# Interface edits in a minibinder against a Bacillota acyltransferase

The target was an acyltransferase from Bacillota, possibly a single domain of the enzyme. Its site comprised a largely helical surface and adjoining loops, mixing nonpolar side chains with arginines. All structures and outcomes were computed, and none rests on a binding measurement.

Target sequence: MEKLMRLYRINYIQKSQWGGIRNRLYSVLLNAENIKIGWNIHIDNINNIFIKRNVLINSWCKFITGGSPKDIAITIGENSFLGPNCLLTTVTHEIGNSDQRAGVNLYKSIKIDEGCWLGANVTVLPGVTIGKGCIVGAGSLVNKSLEENYMYAGVPARKIKYLGDK

Starting binder, a helical protein of 69 residues: SDEPDEIIEFLYEAFKKAAGDEDITLREFALVLIQVLEMFSEMEDDEMFENIIEFFETGKARELLDAVR

Backbone model:
């Protein structure tokens, strides 16, 4: 009887409830509380991804780790917010000769420190650390590590202004 | 509320029954279910539950489980 009542209630699951189920699953997998994950996320290997508490990742974000070794990771610090359609990749190549420019695979970790705000369509390249409390403007390409508490934007991202440390 | 946990528990028990495998861990199930939810993310809400249950009976669901083990 109780199982039949549970089944009946489940048949009326709405889209917002499915989103809540997904957020709960990610919270369990990542051992992190109060995270929100949008739909259509691509994660190559969840064992290379470390998302801390109070992180929001909007829809369409892609986390590309390819064949990265276990010690190569994408880490997203607490309270950080990723806008929709961000791309974070740990995978690149050595520059080969003109017959094949994409040479031997290279893998470098990405770290987004706590309190960062990345706008929509931000690309983060291998080996980048985005320092605490940064804002990265929508559409930016982050090809170098960013000093904390600054606003950056552009292709490639350049320092715009200091935001303070409080 | 704890409504998401009740739904997850129901689906977990359903998946274990469909696979005939009581040793499936919650982590293994969570990894499978996330992929299944993405497969059906564009489906209408009232169709999603039944399609997930039906998917659990397929060989493809078994392949997903094997891949996370």
């Amino acid at each position: 009887m109780e199982k039949l009542m549970r089944l009946y209630r489940i048949n009326y699951i709405q889209k917002s409830q499915w989103g809540g189920i997904r957020n709960r699953l990610y919270s369990v997998l990542l051992n992190a509380e109060n995270i929100k994950i949008g739909w259509n996320i691509h994660i190559d290997n969840i064992n290379n991804i470390f998302i801390k508490r109070n992180v929001l990742i909007n829809s369409w974000c892609k986390f590309i780790t390819g064949g990265s070794p276990k010690d190569i990771a994408i880490t997203i610090g607490e309270n950080s917010f990723l806008g929709p359609n961000c791309l974070l990749t740990t995978v690149t190549h050595e520059i080969g000769n003109s017959d094949q420019r994409a040479g031997v695979n290279l893998y470098k970790s990405i770290k987004i420190d706590e309190g960062c705000w990345l706008g929509a369509n931000v690309t983060v390249l291998p080996g980048v650390t985005i320092g605490k409390g940064c804002i990265v403007g929508a559409g930016s390409l982050v090809n170098k590590s960013l000093e904390e508490n600054y606003m950056y934007a552009g292709v490639p991202a350049r320092k715009i202004k200091y935001l303070g440390d409080k | 509320s704890d409504e998401p946990d009740e739904i997850i528990e129901f689906l977990y028990e359903a998946f274990k029954k469909a696979a005939g495998d009581e040793d499936i861990t919650l982590r293994e199930f969570a990894l499978v279910l996330i992929q299944v939810l993405e497969m059906f993310s564009e489906m209408e809400d009232d169709e999603m539950f039944e399609n997930i249950i039906e998917f659990f009976e397929t060989g493809k669901a078994r392949e997903l489980l094997d891949a996370v083990r």

Every edit was made in the binder, and each mutant was compared with the working design, the best obtained up to that point.

## Ile7Glu/Ile34Met

This pair was predicted to be severely damaging and gave no reliable pose. Binder Ile7 had rested against target Ile13 and Ile21, and binder Ile34 against target Leu25 and Tyr26. A carboxylate between isoleucines is plausibly costly, although the methionine may have contributed.

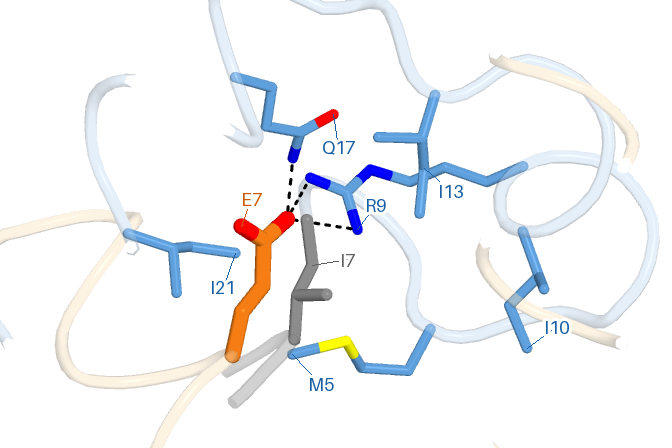
Ile7Glu near target Ile13 and Ile21, with the old side chain gray, the new one orange and target residues blue. In every panel, a dashed line is a polar contact in that particular model; a bond that most other predictions lack is treated as absent in the text.

## Phe10Tyr/Ile34Val/Leu37Phe

Heavy damage was predicted here, with no dependable placement of the binder. Its Phe10 had touched target Leu7, and its Leu37 had lain against target Trp18 and Arg22. Shrinking position 34 while enlarging position 37, a helical turn away, may have spoiled the fit.

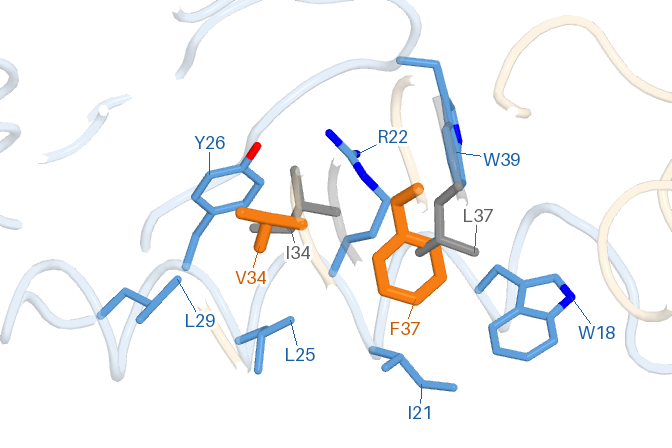
Leu37Phe and Ile34Val beside target Trp18, Arg22, Leu25 and Tyr26.

## Pro4Arg/Ser41Leu/Phe49Asp

The mutant was predicted to be strongly damaging, and its pose was uncertain. Binder Pro4, Ser41 and Phe49 had met target Ile21, Trp39 and Trp18, respectively. Two nonpolar side chains became charged, but no single cause could be identified.

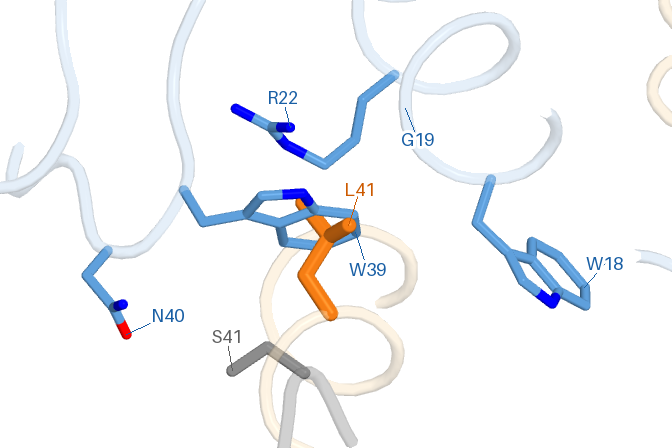
Ser41Leu laid onto the earlier pose, near target Trp39 and Asn40.

## Leu33Trp/Leu37Asp/Ser41Met/Phe49Glu

Together, these edits were predicted to be damaging. The binder shifted: its Trp33 and Asp37 hydrogen-bonded to target Tyr8, Met41 reached target Tyr12, and Glu49 lay against target Met5. Binder positions 11, 37 and 49 all left target Trp18, suggesting that the new bonds did not repay the lost packing.

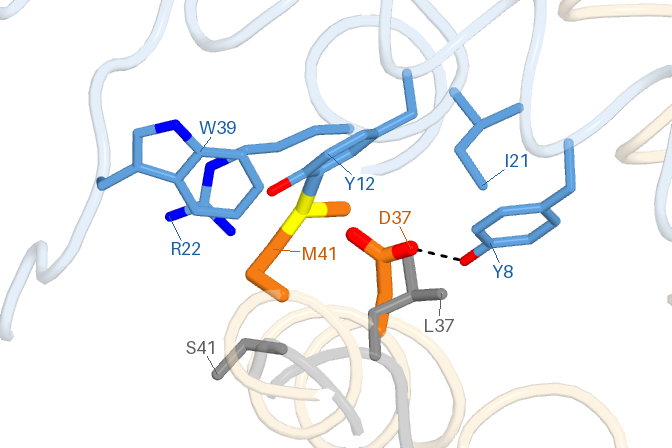
Leu37Asp and Ser41Met near target Tyr8, Tyr12 and Trp39, with the old binder laid onto the new pose.

## Pro4Leu/Ile7Leu/Phe10Ser/Glu38Thr

The prediction was severely damaging, with no convincing complex. Binder Glu38 had formed a salt bridge with target Arg22 and a hydrogen bond to the backbone of target Asn40. Threonine is neutral and shorter, while the other edits altered the first helix where it had met target Leu7, Ile13 and Ile21.

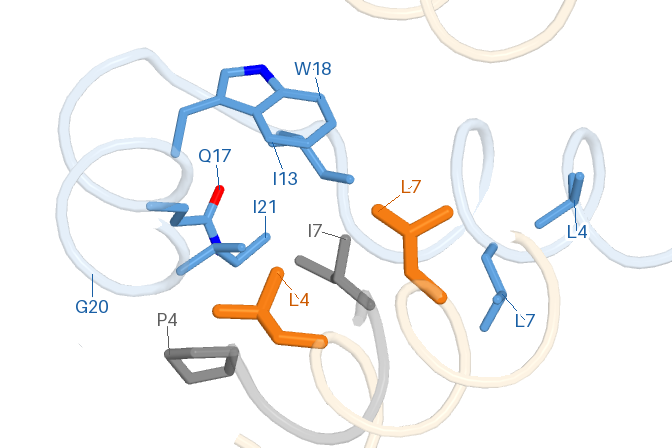
Ile7Leu and Pro4Leu near target Ile13 and Ile21.

## Ser41Lys/Asp45Pro

These edits were predicted to be advantageous and entered the working design. Binder Lys41 retained the contact with target Trp39 and added a hydrogen bond to target Asn40, as suits a long chain with a polar tip. Binder Pro45 stayed against target Gln14 and Lys15, and a hydrogen bond from its backbone to target Trp18 replaced that of Asp45 to the Lys15 backbone. Either edit could explain the gain.

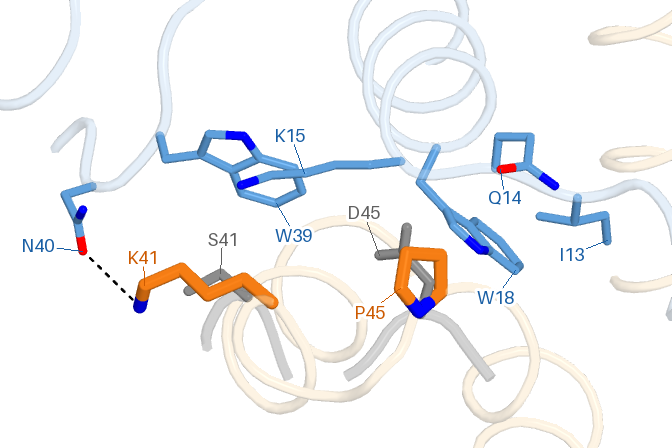
Asp45Pro and Ser41Lys with target Gln14, Lys15, Trp18, Trp39 and Asn40.

## Leu37Glu/Phe49Ala

This combination was predicted to be highly damaging and left the pose unresolved. Binder Leu37 had contacted target Trp18, Arg22 and Trp39, and binder Phe49 target Ile10 and Trp18. Adding a charge and removing a ring probably weakened packing around Trp18.

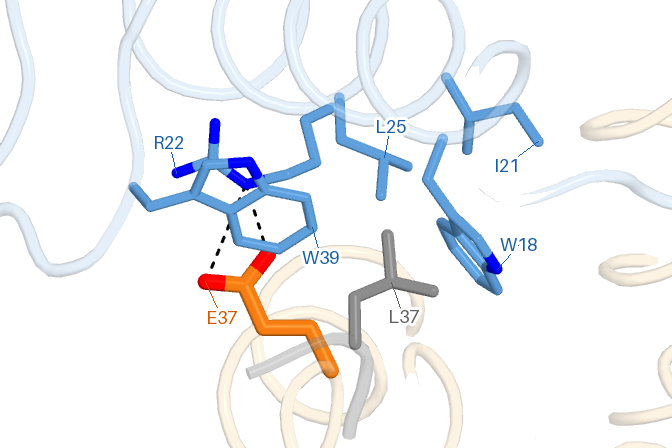
Leu37Glu among target Trp18, Arg22 and Trp39.

## Asp5His/Arg27Leu/Phe49Leu/Ile52Val

Severe damage was predicted, and no trustworthy pose emerged. The edits removed the side chains behind binder Asp5's salt bridge with target Arg24 and binder Arg27's hydrogen bonds to target Asn47 and the Leu29 backbone. They also shrank two neighbors of target Trp18, so polar and nonpolar losses could not be separated.

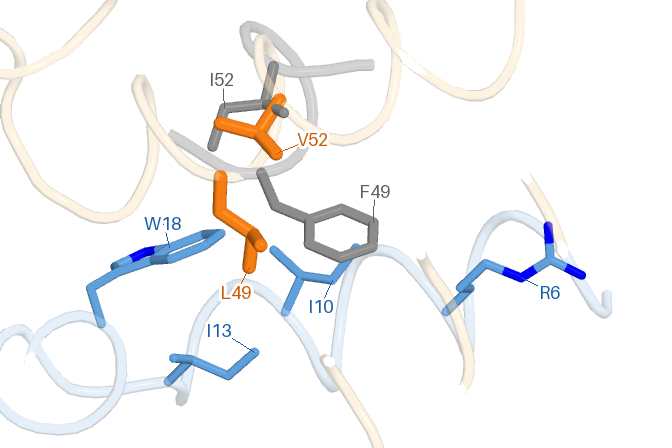
Phe49Leu and Ile52Val near target Ile10 and Trp18.

## Asp23Asn/Leu37Phe

The pair was predicted to be strongly damaging. Binder Phe37 kept the leucine's partners and also reached target Ile21 and Leu25, while binder position 23 had no stable target contact in either form. The contacts did not explain the loss; crowding by the ring and an effect on the binder's loop both remained possible.

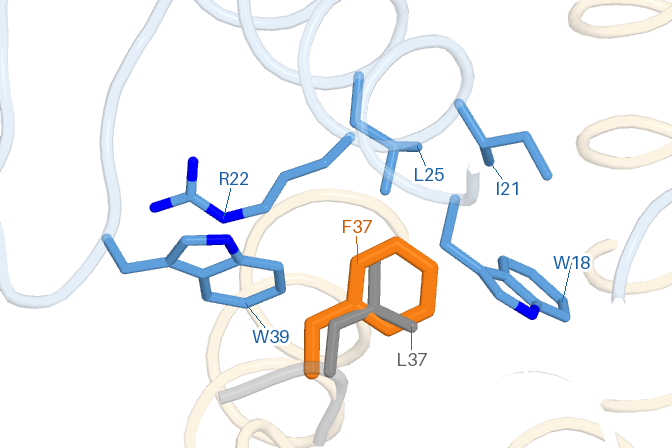
Leu37Phe among target Trp18, Ile21, Arg22, Leu25 and Trp39.

## Glu38Ser/Phe49Tyr

A damaging effect was predicted for this mutant. Binder Ser38 only grazed target Trp39 and Asn40, and the salt bridge to target Arg22 was gone. Binder Tyr49 lay against target Ile10 and Asn11, away from Trp18. The missing carboxylate was a likely cause, though it was not tested alone.

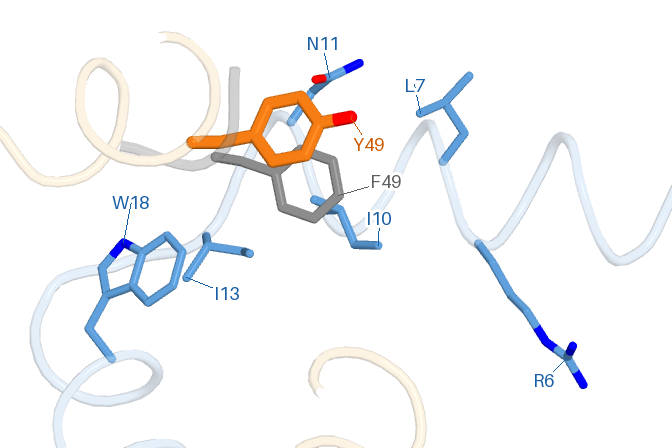
Phe49Tyr near target Ile10, Asn11 and Trp18.

## Ile34Leu/Ile53Lys

These edits were predicted to be tolerated, with little net change, and were not retained. Binder Leu34 preserved the packing on target Leu25 and Tyr26 and extended it to Arg22, consistent with a swap of equal size and similar hydrophobicity. Binder position 53 made no lasting target contact before or after.

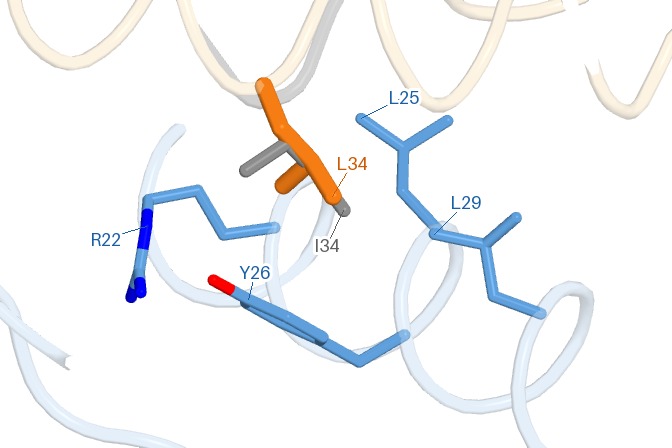
Ile34Leu beside target Arg22, Leu25 and Tyr26.

## Arg27Leu/Glu38Tyr/Phe49Met

This set was predicted to be severely damaging, and the binder could not be placed reliably. Its Leu27 could not reproduce the arginine's hydrogen bonds, nor its Tyr38 the salt bridge with target Arg22. Met49 also removed a ring from beside target Ile10 and Trp18.

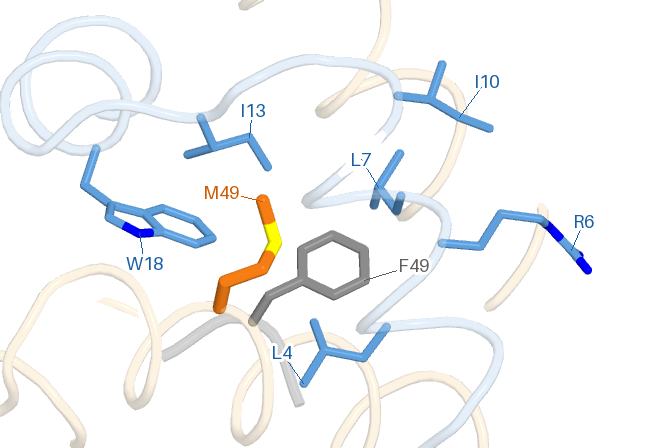
Phe49Met near target Ile10 and Trp18.

## Pro4Asp/Leu31Tyr/Met43Asn/Asp46Glu

The prediction was advantageous, and all four edits were carried forward. Binder Asp4 remained on target Ile21 but left Arg24, and binder Tyr31 remained on target Leu29. Binder position 43 still lacked a steady partner, and position 46 still brushed target Ile13. Elsewhere, binder Leu11 regained target Trp18 and Ala30 met target Leu25 and Val28, while Arg27 lost its bond to target Asn47. The benefit may therefore have been indirect.

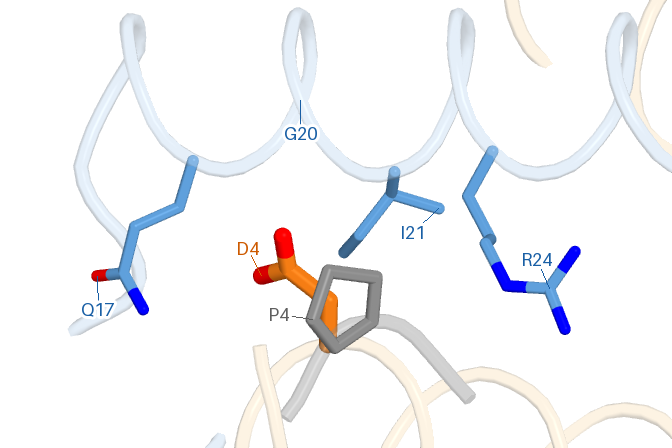
Pro4Asp near target Ile21 and Arg24.

## Asp4Phe/Leu33Thr/Phe49Asn/Glu50Met

This mutant was predicted to be tolerated but offered no clear gain, so the working design stood. Binder Phe4 spread across target Gln17, Gly20 and Ile21, Thr33 kept target Leu25, and Met50 skimmed target Asn11. Binder Asn49 hydrogen-bonded to target Trp18 and the backbones of Ile10, Asn11 and Ile13. Those bonds may have offset the lost ring, which was evidently dispensable in this setting.

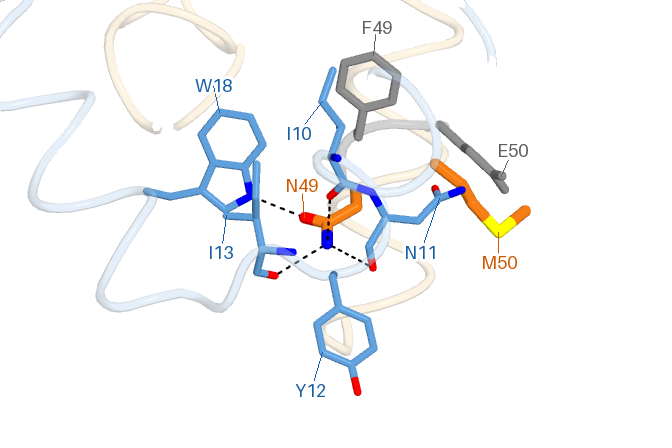
Phe49Asn and Glu50Met near target Ile10, Asn11, Ile13 and Trp18.

## Asp4Glu/Ile34Met/Glu38Gln

Heavy damage was predicted for these edits. Binder Glu4 widened its contact to target Gln17 and Gly20, and Met34 kept target Leu25, Tyr26 and Leu29. Binder Gln38, however, lost target Arg22, Trp39 and Asn40, and binder Leu37 also left Trp39. Since glutamine resembles glutamate in size, the missing charge was the likeliest explanation.

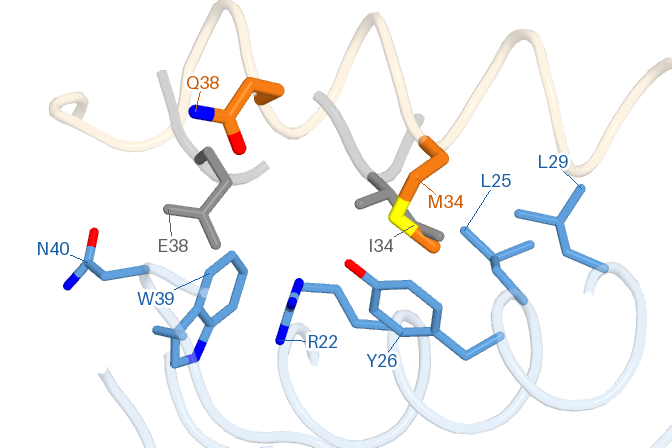
Ile34Met and Glu38Gln near target Arg22, Leu25, Tyr26, Trp39 and Asn40.

## Glu3Leu/Leu11Tyr/Ala67Glu

These edits were predicted to be advantageous and joined the working design. Binder Leu3 gave up a salt bridge with target Arg9 and a hydrogen bond to target Gln17. Binder Tyr11 placed a ring against target Trp18, which binder Pro45 and Phe49 no longer engaged. Binder Glu67 lightly touched target Asn47, Arg27 recovered its bond to that residue, and Tyr31 reached target Ile46. Aromatic packing may have helped, but no edit was isolated.

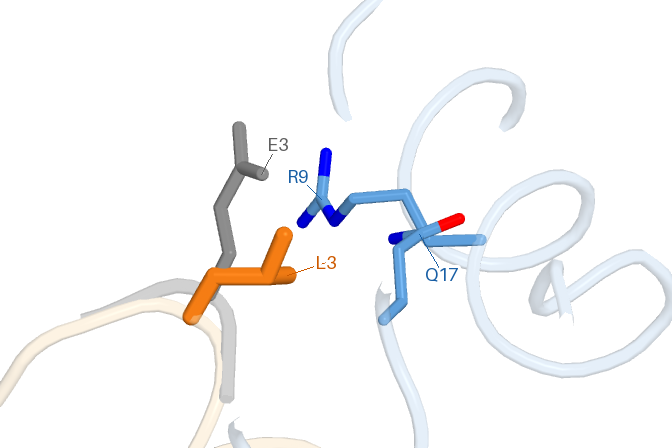
Glu3Leu near target Arg9 and Gln17.

## The resulting design

The best design overall combined Glu3Leu/Pro4Asp/Leu11Tyr/Leu31Tyr/Ser41Lys/Met43Asn/Asp45Pro/Asp46Glu/Ala67Glu. It was predicted to be far better than the start, with a confidently modelled interface.

Final sequence: SDLDDEIIEFYYEAFKKAAGDEDITLREFAYVLIQVLEMFKENEPEEMFENIIEFFETGKARELLDEVR

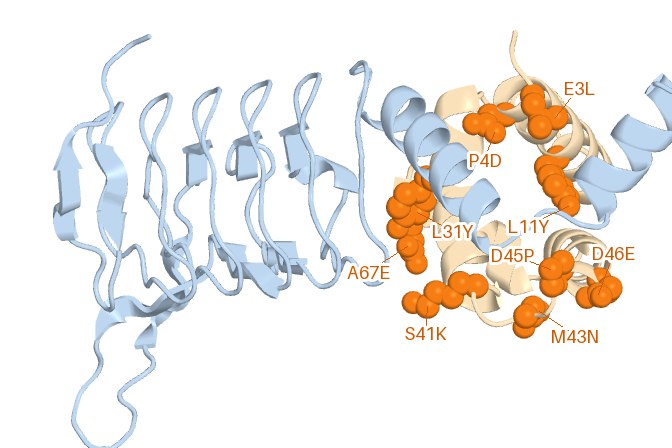
The final complex, with the target pale blue, the binder pale orange and side chains differing from the start as orange spheres.

## What the target asks of a binder

The predictions favored continuous nonpolar packing: binder Ile7 and Ile8 against target Ile21, isoleucine or leucine at binder position 34 against target Leu25 and Tyr26, and binder Tyr11, Leu37, Met48 and Ile52 around target Trp18. Every mutant that placed an acid or phenylalanine at position 37 fared worse.

Among polar contacts, the predictions most consistently favored binder Glu38 opposite target Arg22, as every mutant lacking it lost ground. The final model also paired binder Asp5 with target Arg24, Glu6 with Arg9, Arg27 with Asn47, and Lys41 with Trp39 and Asn40. Binder position 49 accommodated phenylalanine or a hydrogen-bonding asparagine, and positions 3 and 4 were comparatively permissive.

Because edits always came in groups, these preferences remain inferences. They argue against adding charge to the central nonpolar patch, enlarging binder Leu37, neutralizing binder Glu38, or assuming that more contacts make a better design.